Scientist: A glutamate on a helix of our target, a Vibrio UPF0231 family protein, meets a serine, a tryptophan and an arginine of the starting nanobody.

Target: MDFEFTKNIFLGGYKATFPMEHLLMGRLLEDELAQDRTKIEQILAIAEQAKLQSIDELIWHGIELTVVFQDYEVQVTENAVYQEIETDLGEDLSLYDGESYASCGLEDFVELITKWREFIKQ

Starting nanobody: EVQLVESGGGLVQPGGSLRLSCAASGFLVQYNWISWVRQAPGKGLEWIGRIYDDGSVDYNPSLKSLVTISRDNSKNTLYLQMNSLRAEDTATYYCARRTLRPPYTVYWGQGTTVTVSS

The predicted pose of the binder on its target:
Amino acid sequence: MDFEFTKNIFLGGYKATFPMEHLLMGRLLEDELAQDRTKIEQILAIAEQAKLQSIDELIWHGIELTVVFQDYEVQVTENAVYQEIETDLGEDLSLYDGESYASCGLEDFVELITKWREFIKQ
Amino acid sequence: EVQLVESGGGLVQPGGSLRLSCAASGFLVQYNWISWVRQAPGKGLEWIGRIYDDGSVDYNPSLKSLVTISRDNSKNTLYLQMNSLRAEDTATYYCARRTLRPPYTVYWGQGTTVTVSS
Repeated sequence: MDFEFTKNIFLGGYKATFPMEHLLMGRLLEDELAQDRTKIEQILAIAEQAKLQSIDELIWHGIELTVVFQDYEVQVTENAVYQEIETDLGEDLSLYDGESYASCGLEDFVELITKWREFIKQ
Repeated sequence: EVQLVESGGGLVQPGGSLRLSCAASGFLVQYNWISWVRQAPGKGLEWIGRIYDDGSVDYNPSLKSLVTISRDNSKNTLYLQMNSLRAEDTATYYCARRTLRPPYTVYWGQGTTVTVSS
């Protein structure tokens, strides 16, 4: 999973740049986790639990994004997708293909969040 | 095996109240998003609301003042409290769990029937 971290000197924020299939990983880092150490440690704790409860869908619930851990994989999805799916009961789910979410392996996700945590320490 | 079993339906008079239960097995309600849905005779499905993993609830705005969704994690059970029932609330009531990863499988209960009649 290719990515690049940069610091925005003027705004004091941090940016995470990803290829198209992983853009939601960048939004998770920038907009949901940002510099919030409590949220970062919380999502890492859920990722560790997911190693032990791999069959269950373990969930980290953000403001605009949801992170689901299952089968040693991690999926990041916009909350709006789930609201569309629920209100369209019985509709064709092909509209919610791979472009509607980003995913990676659990180990890659832990590495990503850990690198973000170290990066924002400056 | 994933199962959802609704109960608590029956005959109730207009203006009455009723609490439905949804007993889950094969998964934990506290880790999942679960909806209540109803289907009146001859009508399509109508979404009532969804409880999230963190316990928060979204409601259908047209029903929000009439219903309350709750859960008891120790019993692995959800509840639908309905108040001020009307004839048009006559329906089969289902709880439904949709998985959050493709193919977004939906697990339905068999439903419990509520009849509002004098």

Colleague: Every structure and binding effect here comes from computation, not measurement. Numbering is sequential along each chain, with no antibody scheme, and replacements are always in the binder. Each design is compared with the baseline, the best so far.

Scientist: In CDR1, Tyr31 hydrogen-bonds to target Gln49 and rests against target Leu58. Would arginine in its place tighten or loosen the grip?

Colleague: Neither, likely. Arginine only grazes target Glu57 and Ile59, but new CDR3 contacts may compensate. Tyrosine stays.

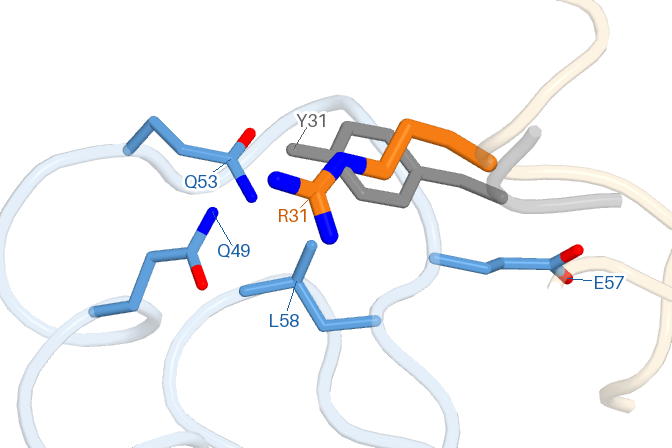
Arginine (orange) in place of Tyr31 (gray), with target Gln49, Glu57 and Leu58 (blue). The close-ups each come from a single predicted structure, whose polar contacts are dashed; the text counts only contacts that most of the models share.

Scientist: Thr99 in CDR3 just brushes target Glu57. How would you characterise isoleucine in its place?

Colleague: Unfavourable: predicted binding suffers. No reliable pose emerges, so I can only suggest that a purely hydrophobic group suits this acidic spot poorly.

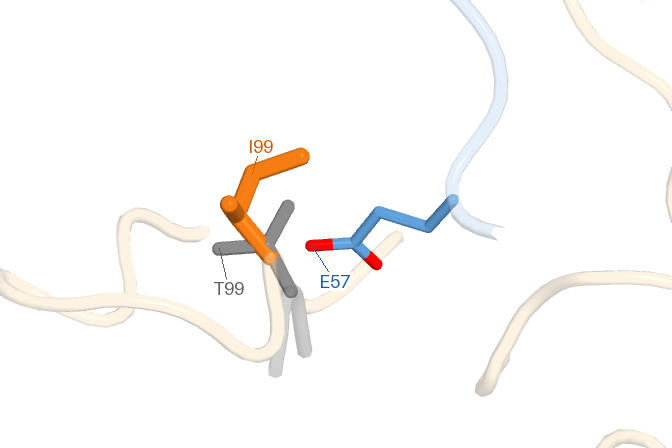
Isoleucine in place of Thr99, with target Glu57.

Scientist: Asp53 in CDR2 lies against target Ile59. Tighter or looser with isoleucine in its place?

Colleague: Looser, by prediction, and the binder's placement becomes uncertain. Despite its hydrophobic neighbour, this position may need a group that can hydrogen-bond.

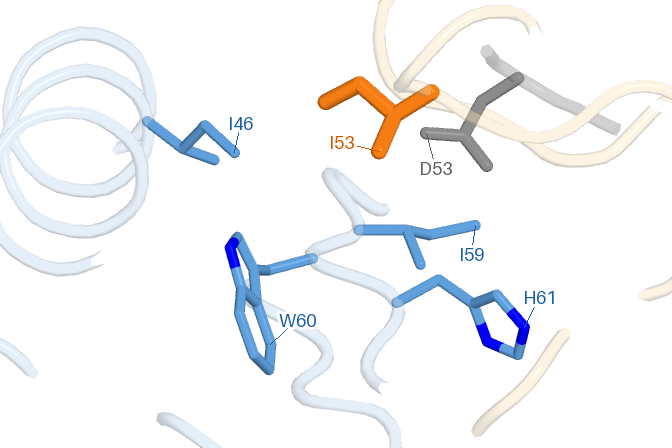
Isoleucine in place of Asp53, with target Ile59, Trp60 and His61.

Scientist: Next door, Asp54 scarcely reaches target His61. What happens to binding with asparagine in its place?

Colleague: It is predicted to rise, and this becomes the baseline. Asparagine hydrogen-bonds to the His61 backbone, while binder Tyr31 and Asn32 gain bonds to the target's backbone. Shedding a negative charge may help against this acidic target.

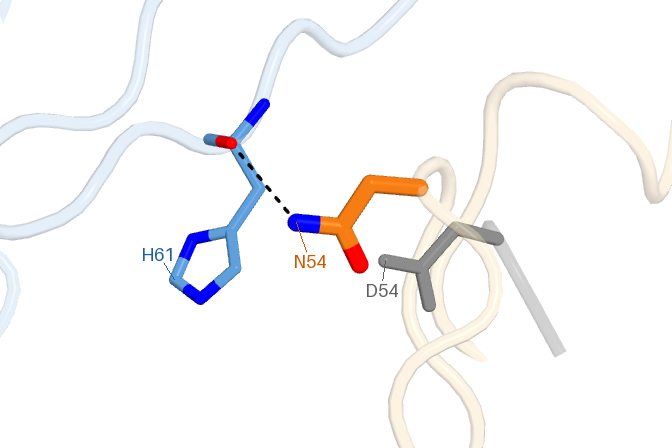
Asparagine in place of Asp54, with target His61.

Scientist: Suppose we put asparagine in place of CDR2's Tyr52, which touches target His61 and hydrogen-bonds to target Glu86.

Colleague: Modelled binding stays put, as does the baseline. Asparagine makes no lasting contact, though a new bond from binder Asp53 to target His61 may offset that.

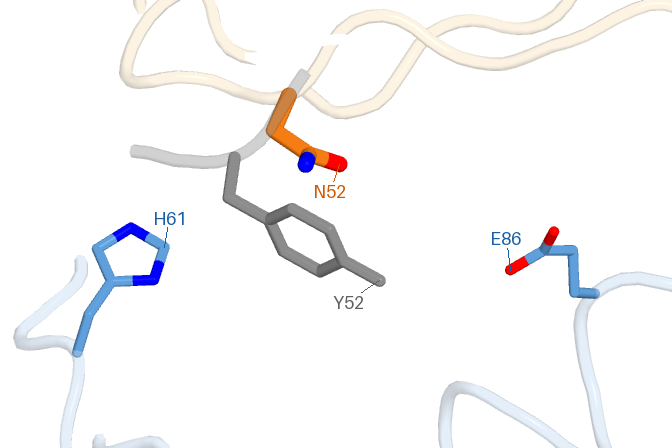
Asparagine in place of Tyr52, with target His61 and Glu86.

Scientist: Tyr31 now contacts the target's Ile46, Gln49 and Leu58, and pairs backbones with its Ile59. Your verdict on glutamate in place of Tyr31?

Colleague: Strongly unfavourable; predicted binding drops sharply, with no dependable pose. Since arginine is tolerated, losing the ring seems an insufficient explanation. Repulsion from target Asp56 and Glu57 is plausible.

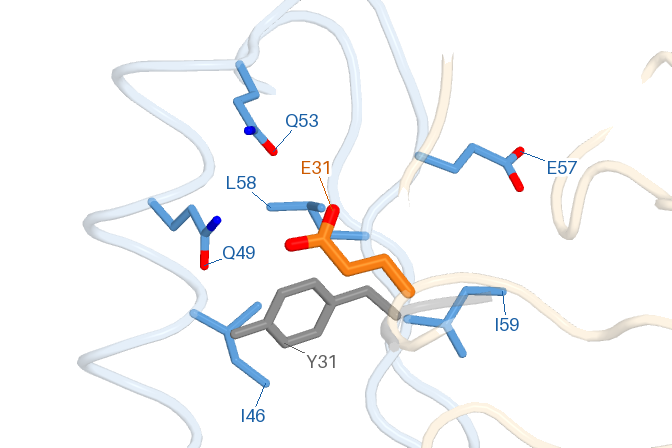
Glutamate in place of Tyr31, laid onto the earlier design's pose, with target Ile46, Gln49, Glu57 and Leu58.

Scientist: Phe27 in CDR1 grazes target Asp56. Would glutamate in its place tighten or loosen the grip?

Colleague: Neither, the predictions say, so phenylalanine stays. Glutamate finds no stable partner, and may lie too far out for its charge to matter.

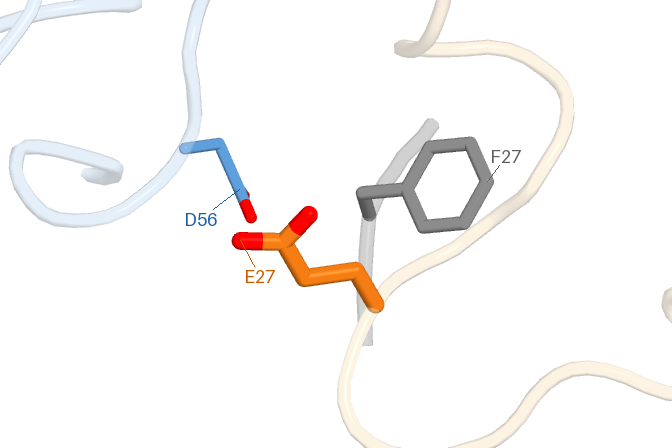
Glutamate in place of Phe27, with target Asp56.

Scientist: Asp53 now lies along target Ile59, Trp60 and His61, bonding to the His61 backbone. Characterise tyrosine in its place.

Colleague: Neutral: computed binding is about unaltered, and aspartate remains. Tyrosine hydrogen-bonds to target Gln42 and Trp60, while binder Arg50 and Tyr52 lose bonds to target Glu86. Its hydroxyl may explain why it is tolerated where isoleucine is not.

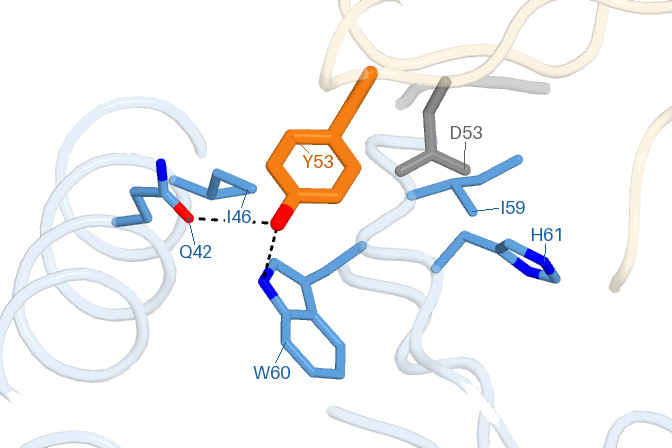
Tyrosine in place of Asp53, with target Gln42, Trp60 and His61.

Scientist: Asn32 in CDR1 hydrogen-bonds to the backbone of target Glu57. Tighter or looser with glutamine in its place?

Colleague: Tighter, as modelled, making this the baseline. Glutamine keeps that bond, and binder Trp47 meets target Thr87, but CDR3 loses some polar contacts. The extra reach may ease the fit; the contacts don't clearly explain the gain.

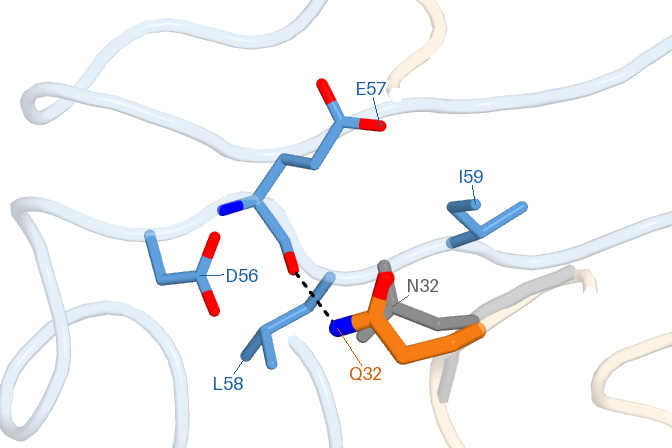
Glutamine in place of Asn32, with target Glu57, Leu58 and Ile59.

Scientist: Thr99 now rests against target Glu57. What happens with tyrosine in its place?

Colleague: Predicted binding holds level, so threonine stays. Tyrosine keeps that contact and hydrogen-bonds to target Asp56. Like threonine, it offers a hydroxyl, which may suit these acids.

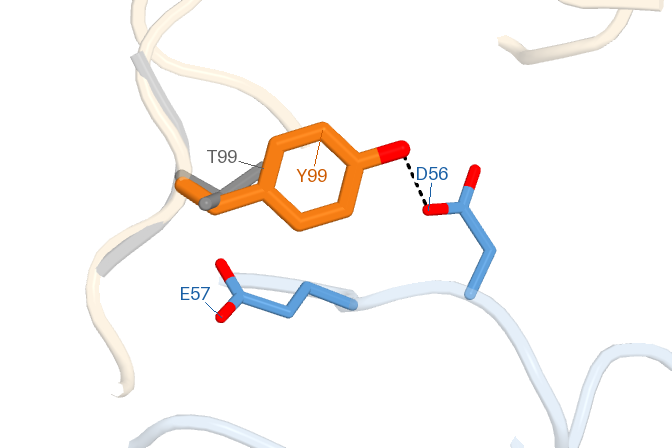
Tyrosine in place of Thr99, with target Asp56 and Glu57.

Scientist: Say we introduce phenylalanine in place of Gln32, which bonds to target Glu57's backbone. What follows?

Colleague: Computed binding decreases greatly. The ring hardly reaches Glu57, the pose shifts, and binder Tyr31 loses its packing against target Ile46, Gln49 and Leu58. An amide here probably helps hold CDR1 in position.

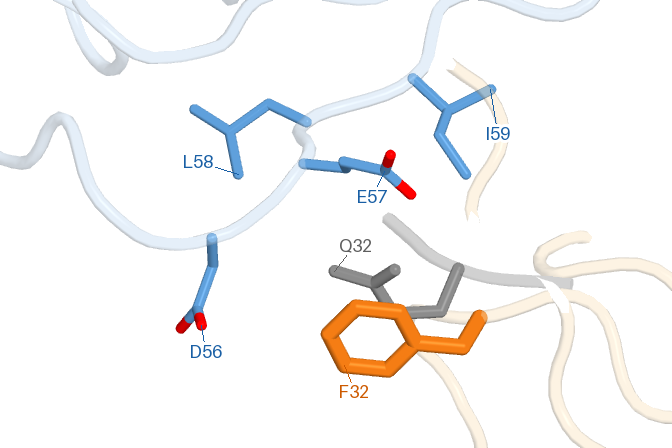
Phenylalanine in place of Gln32, with target Glu57, Leu58 and Ile59.

Scientist: Tyr104 in CDR3 touches target Leu93 and hydrogen-bonds to target Asp97. What verdict for arginine in its place?

Colleague: Neutral; expected binding is flat, and tyrosine remains. Arginine lies against target Tyr96 instead, and binder Arg98 bonds to the backbone of target Ile85, apparently an even trade.

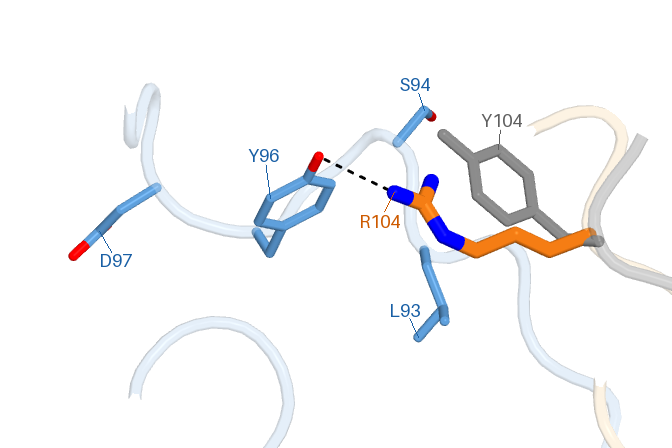
Arginine in place of Tyr104, with target Leu93, Tyr96 and Asp97.

Scientist: Asp58 in CDR2 sits near target Glu86, another negative charge. Would asparagine in its place tighten or loosen the grip?

Colleague: Neither, by prediction, so the baseline stands. Asparagine removes the like-charge pairing without forming a steady contact, suggesting that the repulsion costs little.

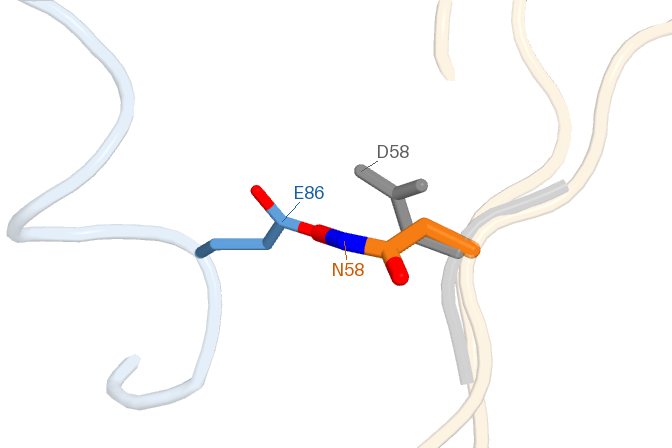
Asparagine in place of Asp58, with target Glu86.

Scientist: Ser35 in CDR1 has no consistent target contact in this baseline. How would you describe histidine in its place?

Colleague: Favourable: predicted binding improves, and this becomes the baseline. Histidine hydrogen-bonds to target Glu86 and presses against both it and target Leu89. The larger polar side chain probably spans a gap that serine bridges only in some designs.

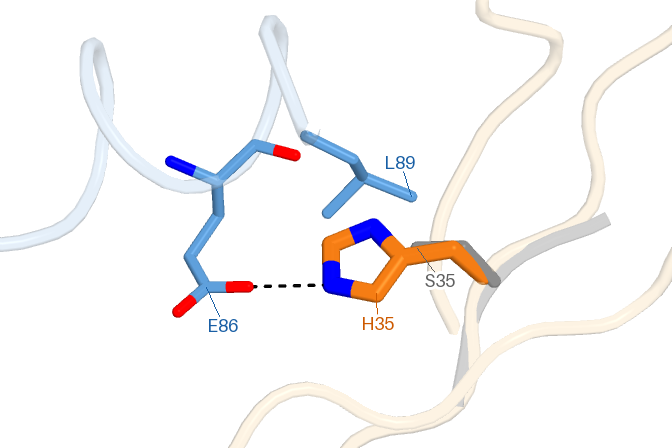
Histidine in place of Ser35, with target Glu86 and Leu89.

Scientist: Asn54 touches target His61 and bonds to its backbone. Tighter or looser with glutamine in place of Asn54?

Colleague: Neither, really, as modelled; asparagine stays. Glutamine keeps the backbone bond and adds one to target Gln42. Either neutral amide seems to serve.

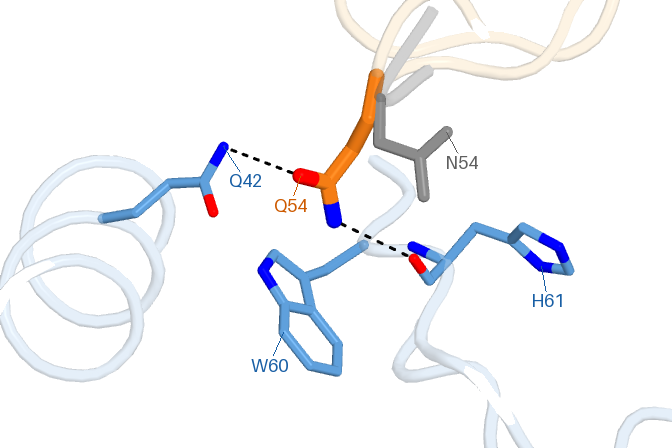
Glutamine in place of Asn54, with target Gln42 and His61.

Scientist: Trp33 in CDR1 nestles among target Ile59, His61, Thr66, Tyr82 and Glu86. What happens with leucine in its place?

Colleague: Binding is expected to fall. Leucine only skims Ile59 and Glu86, and is probably too small to bridge the target's strands and helix as tryptophan does.

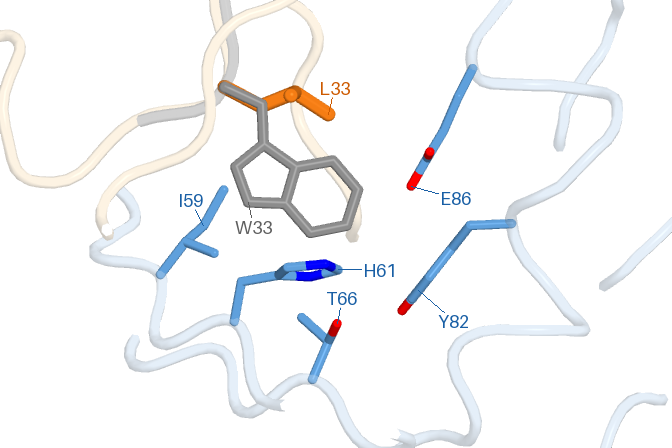
Leucine in place of Trp33, with target Ile59, His61, Thr66, Tyr82 and Glu86.

Scientist: Suppose we put histidine in place of Thr99, which still lies against target Glu57.

Colleague: Predicted binding stays put, and threonine is kept. Histidine touches Glu57 and bonds to target Asp56, as tyrosine does. Polarity seems to matter more than size here.

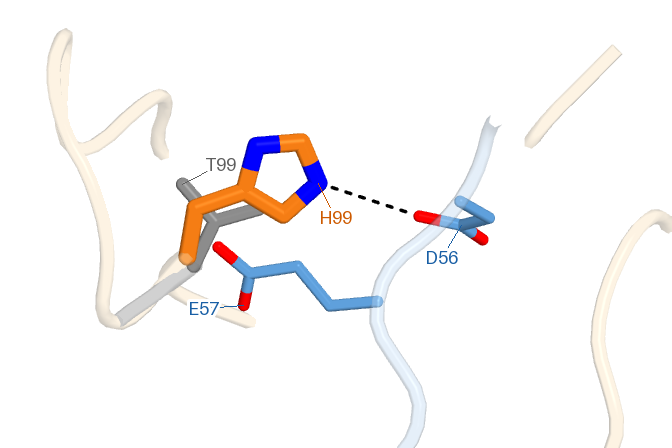
Histidine in place of Thr99, with target Asp56 and Glu57.

Scientist: Tyr52 leans on target His61. Your verdict on alanine in its place?

Colleague: Neutral; computed binding is flat, and tyrosine stays. Alanine still touches His61, and binder Arg50 regains its salt bridge to target Glu86. As with asparagine, the ring appears dispensable.

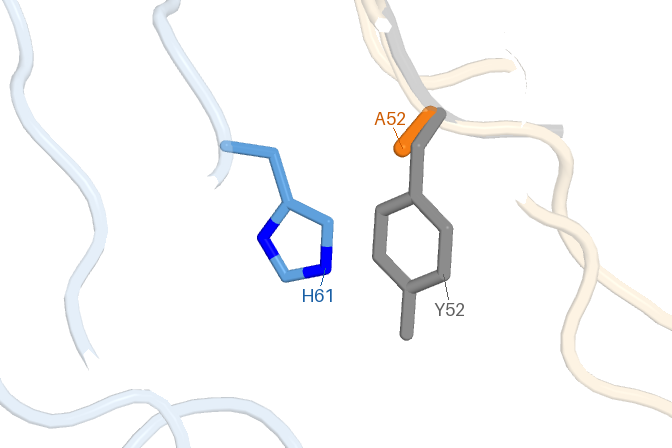
Alanine in place of Tyr52, with target His61.

Scientist: Which design comes out best?

Colleague: The one carrying asparagine in place of Asp54, glutamine in place of Asn32 and histidine in place of Ser35. It is predicted to bind far better than the start, with a confidently modelled interface.

Its sequence: EVQLVESGGGLVQPGGSLRLSCAASGFLVQYQWIHWVRQAPGKGLEWIGRIYDNGSVDYNPSLKSLVTISRDNSKNTLYLQMNSLRAEDTATYYCARRTLRPPYTVYWGQGTTVTVSS

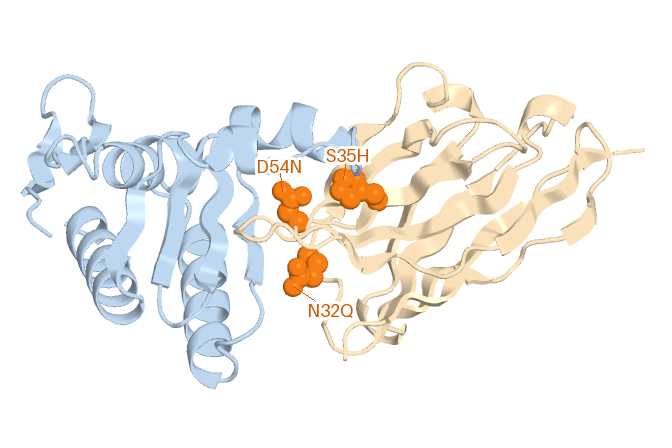
The final complex, with the target pale blue, the binder pale orange and the replaced side chains as orange spheres.

Scientist: So what does this target want from a binder?

Colleague: The predictions favour a large aromatic at binder position 33, between the target's strands and helix, and histidine at 35, reaching target Glu86 and Leu89. They favour neutral amides that bond to the target's backbone: glutamine at 32 for Glu57, and asparagine or glutamine at 54 for His61. In CDR3, Leu100 covers target Ile59, Val68 and Tyr82, while Arg97 and Arg101 pair with target Asp56 and Glu73 respectively, though no replacement tests them.

Binder positions 27, 52, 58 and 104 tolerate the replacements tried, and an added hydrogen bond alone promises no gain. The predictions argue against a negative charge at 31, a bulky hydrophobic ring at 32, a smaller side chain at 33, and purely hydrophobic residues at 53 or 99.